# Mutating a minibinder against a Chryseobacterium NHLP leader peptide domain-containing protein

Target sequence, possibly one domain of the protein: MKLTEEQRKGQRILFKIIREAWENESFKKALIDNPEETISKFLGQKIPFRKKIIVTDQSNQDYLYINIPIKPNDKDVDDHLFNE

Starting minibinder, 94 residues: SLSKKEKLKKRVSIRLKQFLQNNYGGFGESDEVKVVLPNPETLRFNLRFYAKDMSKEELEILKEGVREYFEDEKDLKPDVEIMEEVIDEVMKEQ

Here is the predicted structure of the unmutated complex.
Amino acid sequence: MKLTEEQRKGQRILFKIIREAWENESFKKALIDNPEETISKFLGQKIPFRKKIIVTDQSNQDYLYINIPIKPNDKDVDDHLFNE
Amino acid sequence: SLSKKEKLKKRVSIRLKQFLQNNYGGFGESDEVKVVLPNPETLRFNLRFYAKDMSKEELEILKEGVREYFEDEKDLKPDVEIMEEVIDEVMKEQ
């Protein structure tokens, strides 16, 4: 799956956040409790989030987490990645 | 109109996107923002669920899509290997 440059920037930020949460338990707790403030501090800029951020910690290997997706609409060529 | 291969690539891409968003998250791509801290067994189970009804052609596209998505994230190569293993296992079951 090829990504646009804007999508790549978002992906890099996502994995930077995940890596920090893996290495820093205090950051992980702050990220779960107050994600918007924690991410803004981590990136050094105020991020205008349009929707509330949800952080889910599935890293406990004692559990299998079943993630129920939105029903796929792959019959038509509707691309959920295209924005206006 | 789109060729058969282009239609398959789009269909696989939609499913791969949903898997990735639910198992790693998505940031800055839409109005929804998630951050997910994954684990290997959850990745295996959830990917197999998407892959089990795919054709061999779709599974090859899925494997290439995973490689492309993670191409800049070199430290996640173990995760890519898990996903490739699941896809290969499903291909053998076809």

The site combined a hydrophobic helical face (target L14, F15, I17, I18 and W22), flanked by target R8 and R19, with exposed backbone along a strand and the following loop. The binder paired its own strand with target I54 and T56 and hydrogen-bonded to the target loop from Q58 to N67.

All structures and binding changes here were computed, not observed. Each design was compared with its parent, the best design up to that point.

## Design 1: N23Q+Y69W+E71Q

N23Q+Y69W+E71Q rendered the binder far less potent in the prediction. In the parent, binder N23 hydrogen-bonded to target N67, binder Y69 lay against target M1, L3, Q11 and F15, and binder E71 paired with target R8. The variant could not be placed reliably, leaving the responsible mutation unknown.

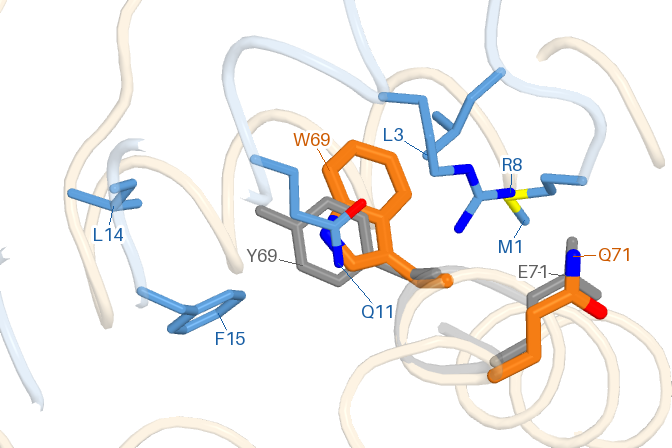
Y69W and E71Q near target R8, Q11 and F15, with old side chains gray, new ones orange and target residues blue. In every panel, a dashed line is a polar contact in that particular model; some don't hold up in repeat predictions, and the text doesn't count them.

## Design 2: V35A+E64W

The predicted effect of V35A+E64W on binding was severely detrimental. V35, on the binder strand, had nestled against target L14, I17 and V55, while binder E64 only grazed target M1. No dependable complex emerged, but alanine may have underfilled that hydrophobic patch.

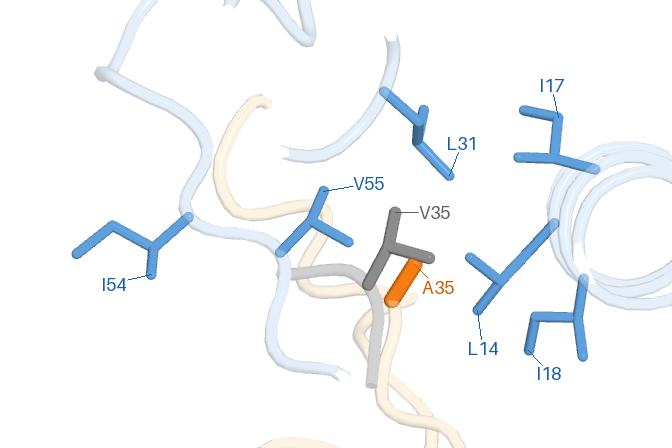
V35A beside target L14, I17 and V55.

## Design 3: L16I+E29D

Between L16I+E29D and the parent, the predicted advantage went to the parent. Both positions had been marginal; now binder I16 touched target M1 and binder D29 hydrogen-bonded to target Q7. These added contacts did not explain the decline.

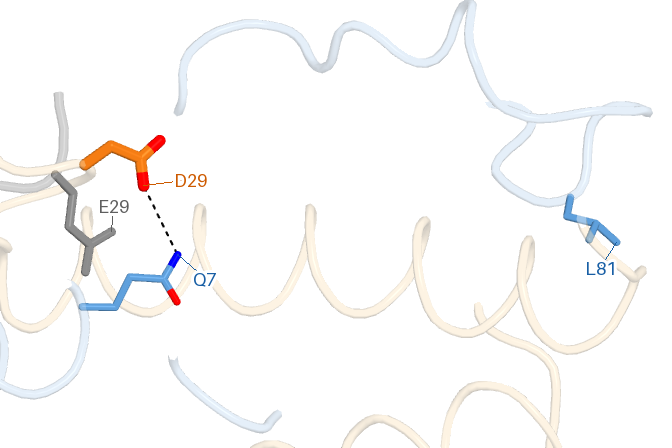
E29D with target Q7 and L81.

## Design 4: Q18D+L37N+Y69F

Q18D+L37N+Y69F sharply reduced predicted affinity, and the binding mode became uncertain. Binder Q18 was peripheral, but binder L37 had rested against target I18, A21, K28 and D57. Polar asparagine probably suited that partly hydrophobic pocket poorly, although removing the binder's Y69 hydroxyl could also have mattered.

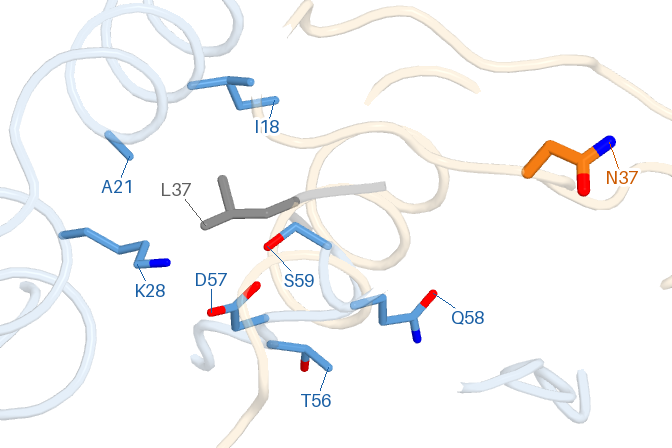
L37N overlaid on the parent's pose near target I18, A21 and K28.

## Design 5: R11K+R15K+K17M

R11K+R15K+K17M left predicted potency essentially unchanged. In the binder's first helix, position 11 still lacked a steady partner, K15 lost arginine's salt bridge to target D74, and M17 settled against target M1. The bridge was apparently dispensable or compensated for.

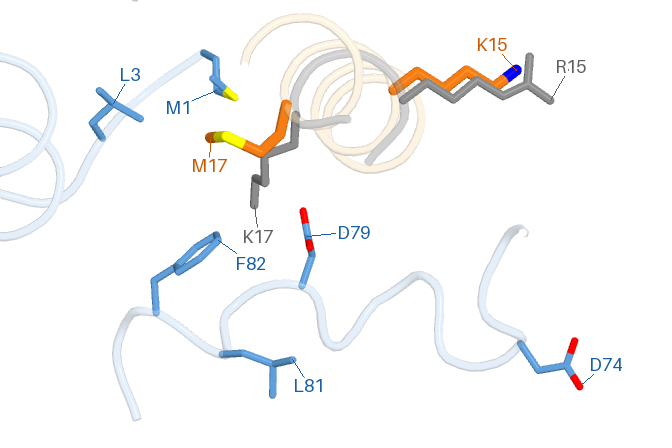
K17M and R15K with target M1 and D74.

## Design 6: N46Y

The modelled effect of N46Y on binding was detrimental. In the binder's second helix, asparagine had hydrogen-bonded to the backbone of target Y65. Tyrosine bonded to the target N67 backbone instead, and binder N23 lost its bond to that residue. The compact amide probably fitted this loop better.

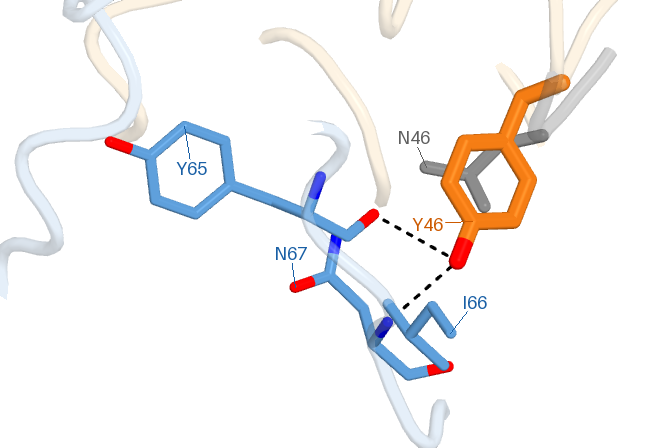
N46Y beside target Y65, I66 and N67.

## Design 7: E32F+N46Q+Y69M

Against E32F+N46Q+Y69M, the parent held a large predicted advantage. Binder E32 had only brushed target K51, but the other mutations lengthened the amide bonded to target Y65 and removed the ring against target F15. Either could have hurt, though no trustworthy arrangement was available to check.

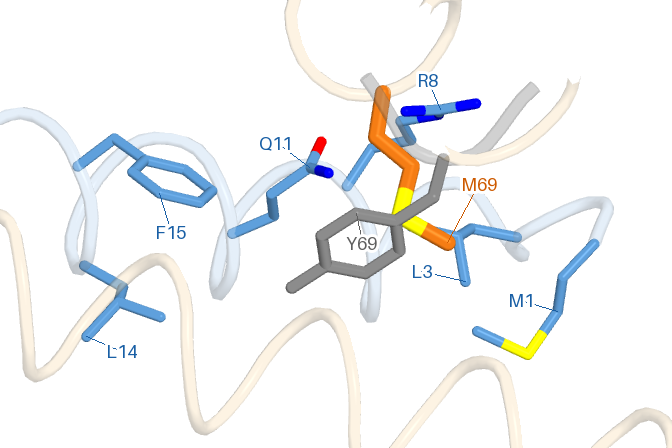
Y69M overlaid on the parent's pose near target L3, Q11 and F15.

## Design 8: V35I+P40S+L76F

V35I+P40S+L76F enhanced predicted affinity and became the parent. Binder I35 kept valine's contacts, while binder S40 largely withdrew from target Q61. F76, in a binder loop, reached target I18 as well as F15 and W22, and strand pairing extended to target K52. Fuller hydrophobic packing plausibly outweighed a lost salt bridge between binder E71 and target R8, but no mutation was tested alone.

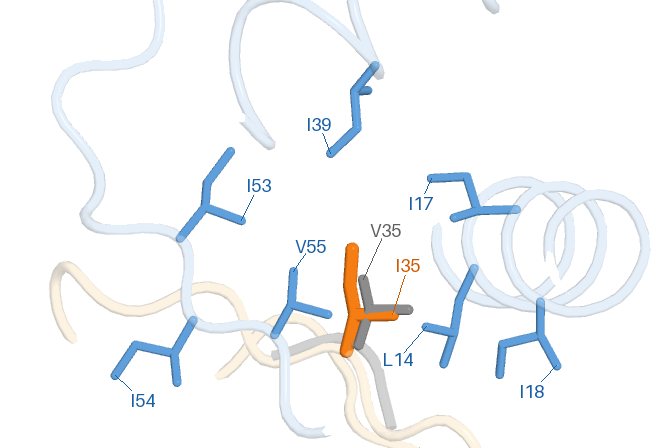
V35I among target L14, I17 and V55.

## Design 9: E32S+E71K+E73K

E32S+E71K+E73K made the binder much less potent in the model. Binder S32 lost contact with target I54, binder K71 had no steady partner, and binder K73 stayed against target F15 but lost the salt bridge to target R19. Pairing with target K52 also disappeared. Lysines near the target's arginines probably introduced repulsion.

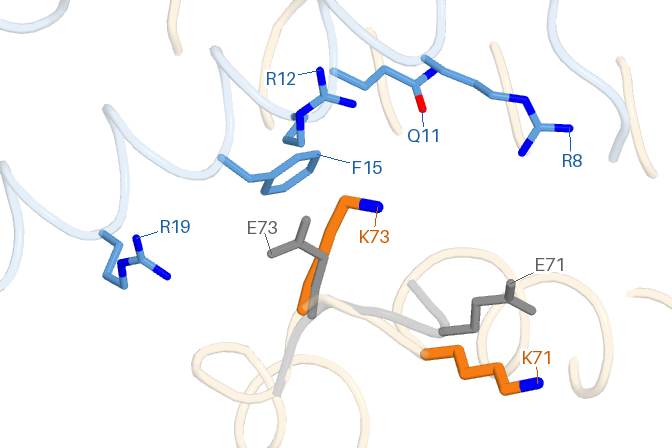
E73K and E71K near target R8, F15 and R19.

## Design 10: V90L

The computed effect of V90L on binding was neutral. Neither side chain, in the binder's fourth helix, engaged the target steadily, and the mutation was not kept.

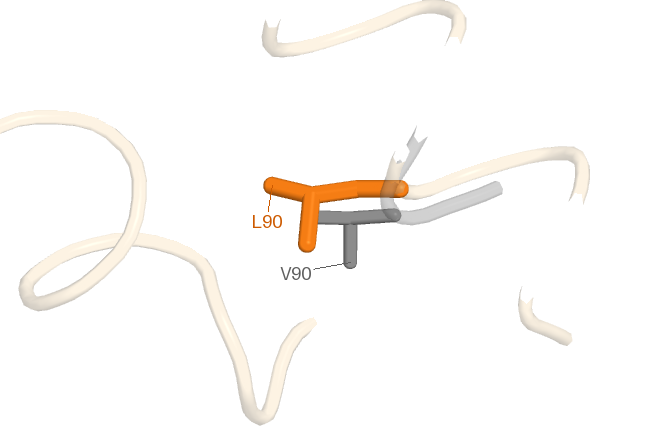
V90L, with no target residue close enough to draw.

## Design 11: I35K

I35K lost to the parent by a wide margin in predicted binding. Isoleucine had sat against target L14, I17 and V55, whereas the lysine variant had no well-defined placement. This lone mutation suggested that the patch could not accommodate a buried charge.

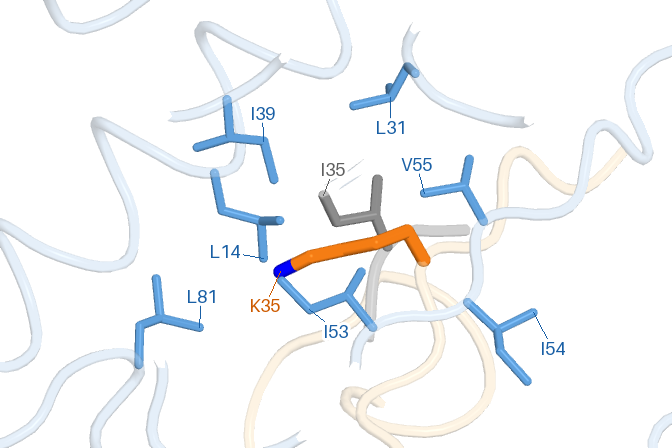
I35K with target L14, I53 and V55.

## Design 12: S13D+V33I

S13D+V33I raised predicted affinity, and both mutations were carried forward. Binder D13 and K17 now leaned on target M1. On the binder strand, I33 retained valine's packing against target K51 and I53 and its backbone bonds to target K52 and I54. Snugger contact at either site might have explained the gain.

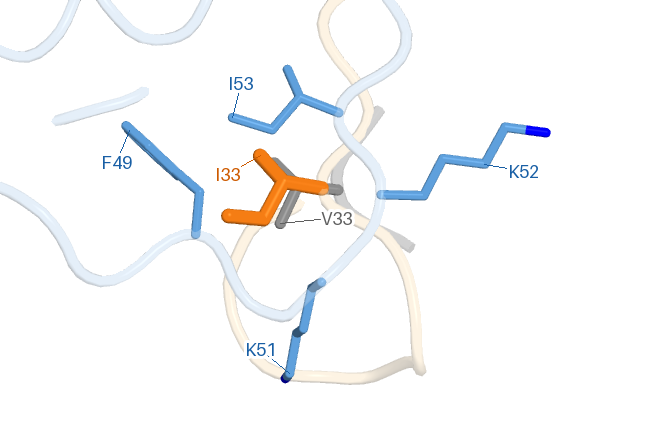
V33I beside target K51, K52 and I53.

## Design 13: Y24L+D31Y+E68I

Y24L+D31Y+E68I was predicted to render the binder far less potent. Binder Y24 had covered target F15 and I18, binder E68 had hydrogen-bonded to the target M1 backbone, and binder D31 was marginal. Losing the ring or the carboxylate may have hurt, but the new structure was too uncertain to tell.

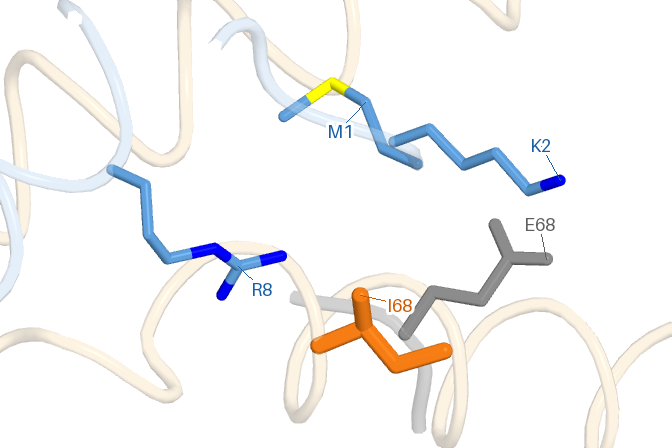
E68I overlaid on the parent's pose near target M1, K2 and R8.

## Design 14: K10L

K10L had a neutral effect on predicted binding and was dropped. This position in the binder's first helix made no lasting target contact with either side chain.

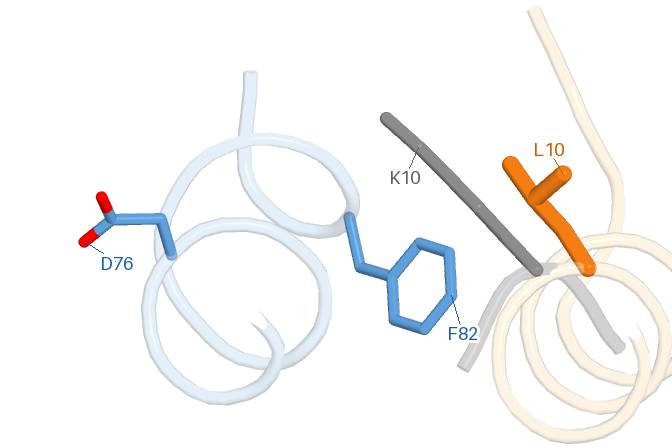
K10L with target D76 and F82.

## Design 15: T42S

Between T42S and the parent, predicted binding favored the variant, which became the new parent. In the binder's second helix, serine kept threonine's packing and hydrogen bond with target Y65. Nearby, binder N39 shifted its packing from target Q61 to Q58 and Y65. Removing a methyl group may have let this region settle more closely.

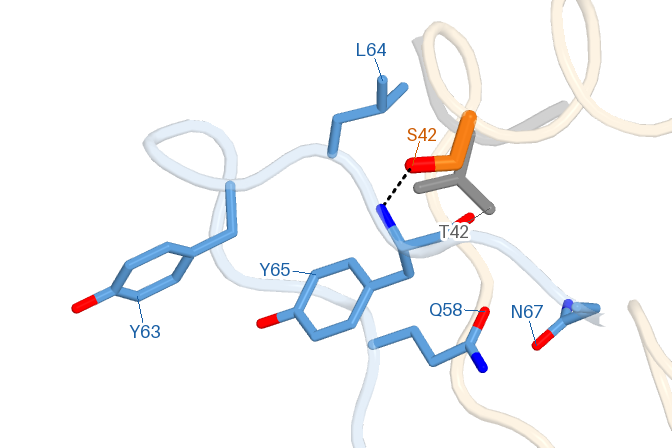
T42S near target Q58, Y63 and Y65.

## Design 16: K9L+N39S+N46E

K9L+N39S+N46E greatly reduced computed affinity. Binder position 9 hardly engaged the target either way. Binder N39 had hydrogen-bonded to the backbone of target Q58, N60 and Y63, but serine bonded only to Q58, through its own backbone. Binder E46 held target N67 but lost target Y65. Dismantling this amide network was the likely cost.

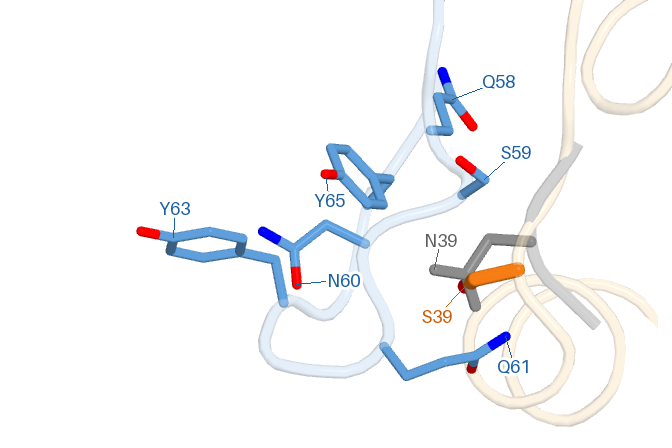
N39S beside target Q58, N60 and Y63.

## Design 17: E41L+D72E

E41L+D72E made the binder neither more nor less potent in the prediction, so the parent stayed. Binder L41 gained packing against target L64, and binder E72 formed new salt bridges with target R8 and R12. Such surface pairs compete with water, which may explain why they added little.

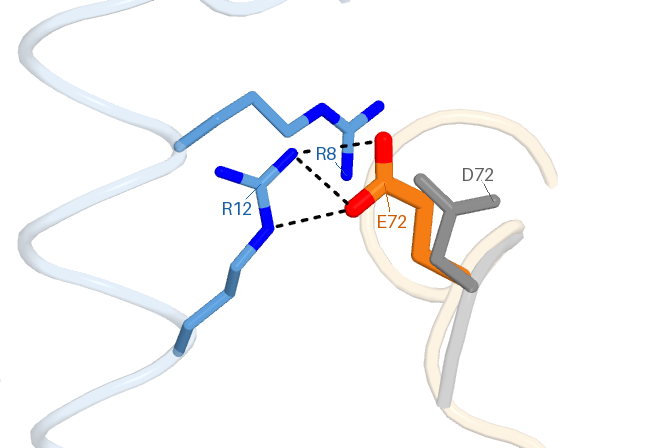
D72E with target R8 and R12.

## Design 18: N46V+F70L+F76M

The predicted effect of N46V+F70L+F76M on binding was strongly detrimental. Binder V46 lost the hydrogen bonds to the backbone of target Y65 and N67. Binder L70 still met target F15, but binder M76 no longer reached target I18. Both the polar and the packing losses could have contributed.

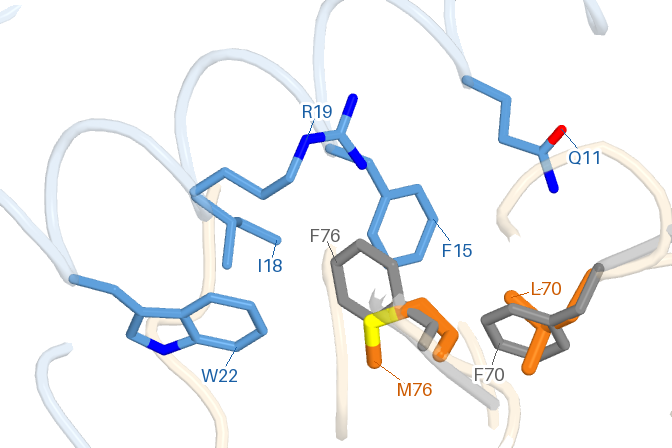
F76M and F70L near target F15, I18 and W22.

## Design 19: S30L+K34E

Compared with S30L+K34E, the parent was far ahead in predicted binding. Binder S30 had made a backbone-mediated hydrogen bond with target K51, and binder K34 only skimmed target L14, I54 and T56. The variant's placement was unreliable, and these modest contacts did not explain so large a loss.

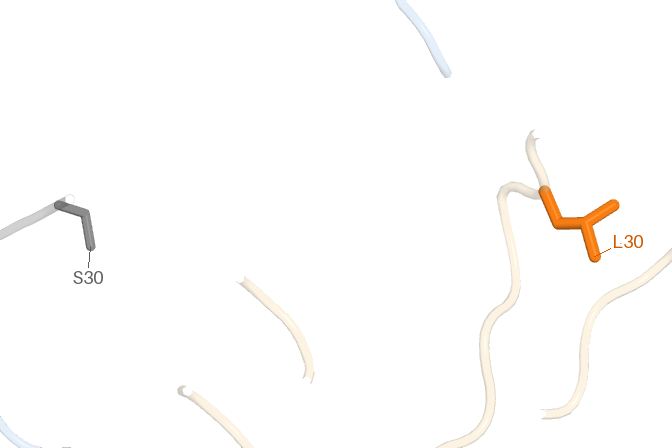
S30L overlaid on the parent's pose, with no target residue close enough to draw.

## The best design and what the target wants

Design 15 was best overall. It carried S13D+V33I+V35I+P40S+T42S+L76F and was predicted to bind far better than the start, with a confidently modelled interface.

Final sequence: SLSKKEKLKKRVDIRLKQFLQNNYGGFGESDEIKIVLPNSESLRFNLRFYAKDMSKEELEILKEGVREYFEDEKDFKPDVEIMEEVIDEVMKEQ

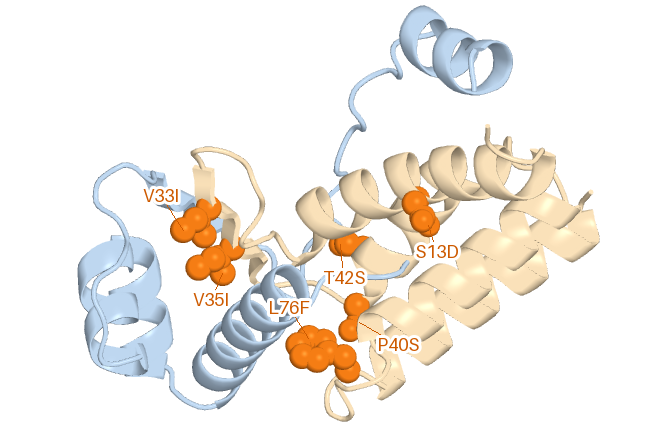
The final complex, with the target pale blue, the binder pale orange and side chains that differ from the start as orange spheres.

The predictions favored a binder strand paired with the target backbone and bearing aliphatic side chains: I33 against target I53, I35 against target L14 and I17, and L37 against target A21. They also favored keeping aromatic binder residues Y24, Y69, F70 and F76 around target F15, although those were only changed in combinations.

Along the target's Q58–N67 loop, the preference was for compact hydrogen-bonding side chains, namely binder N39, S42 and N46. Near target R8 and R19, it was for keeping acidic binder residues 71, 73 and 75, though extra salt bridges brought no evident gain.

The predictions argued against a charge at binder position 35 or replacing binder N46 and, less directly, against small or polar side chains at the strand's hydrophobic positions and lysines facing the target's arginines.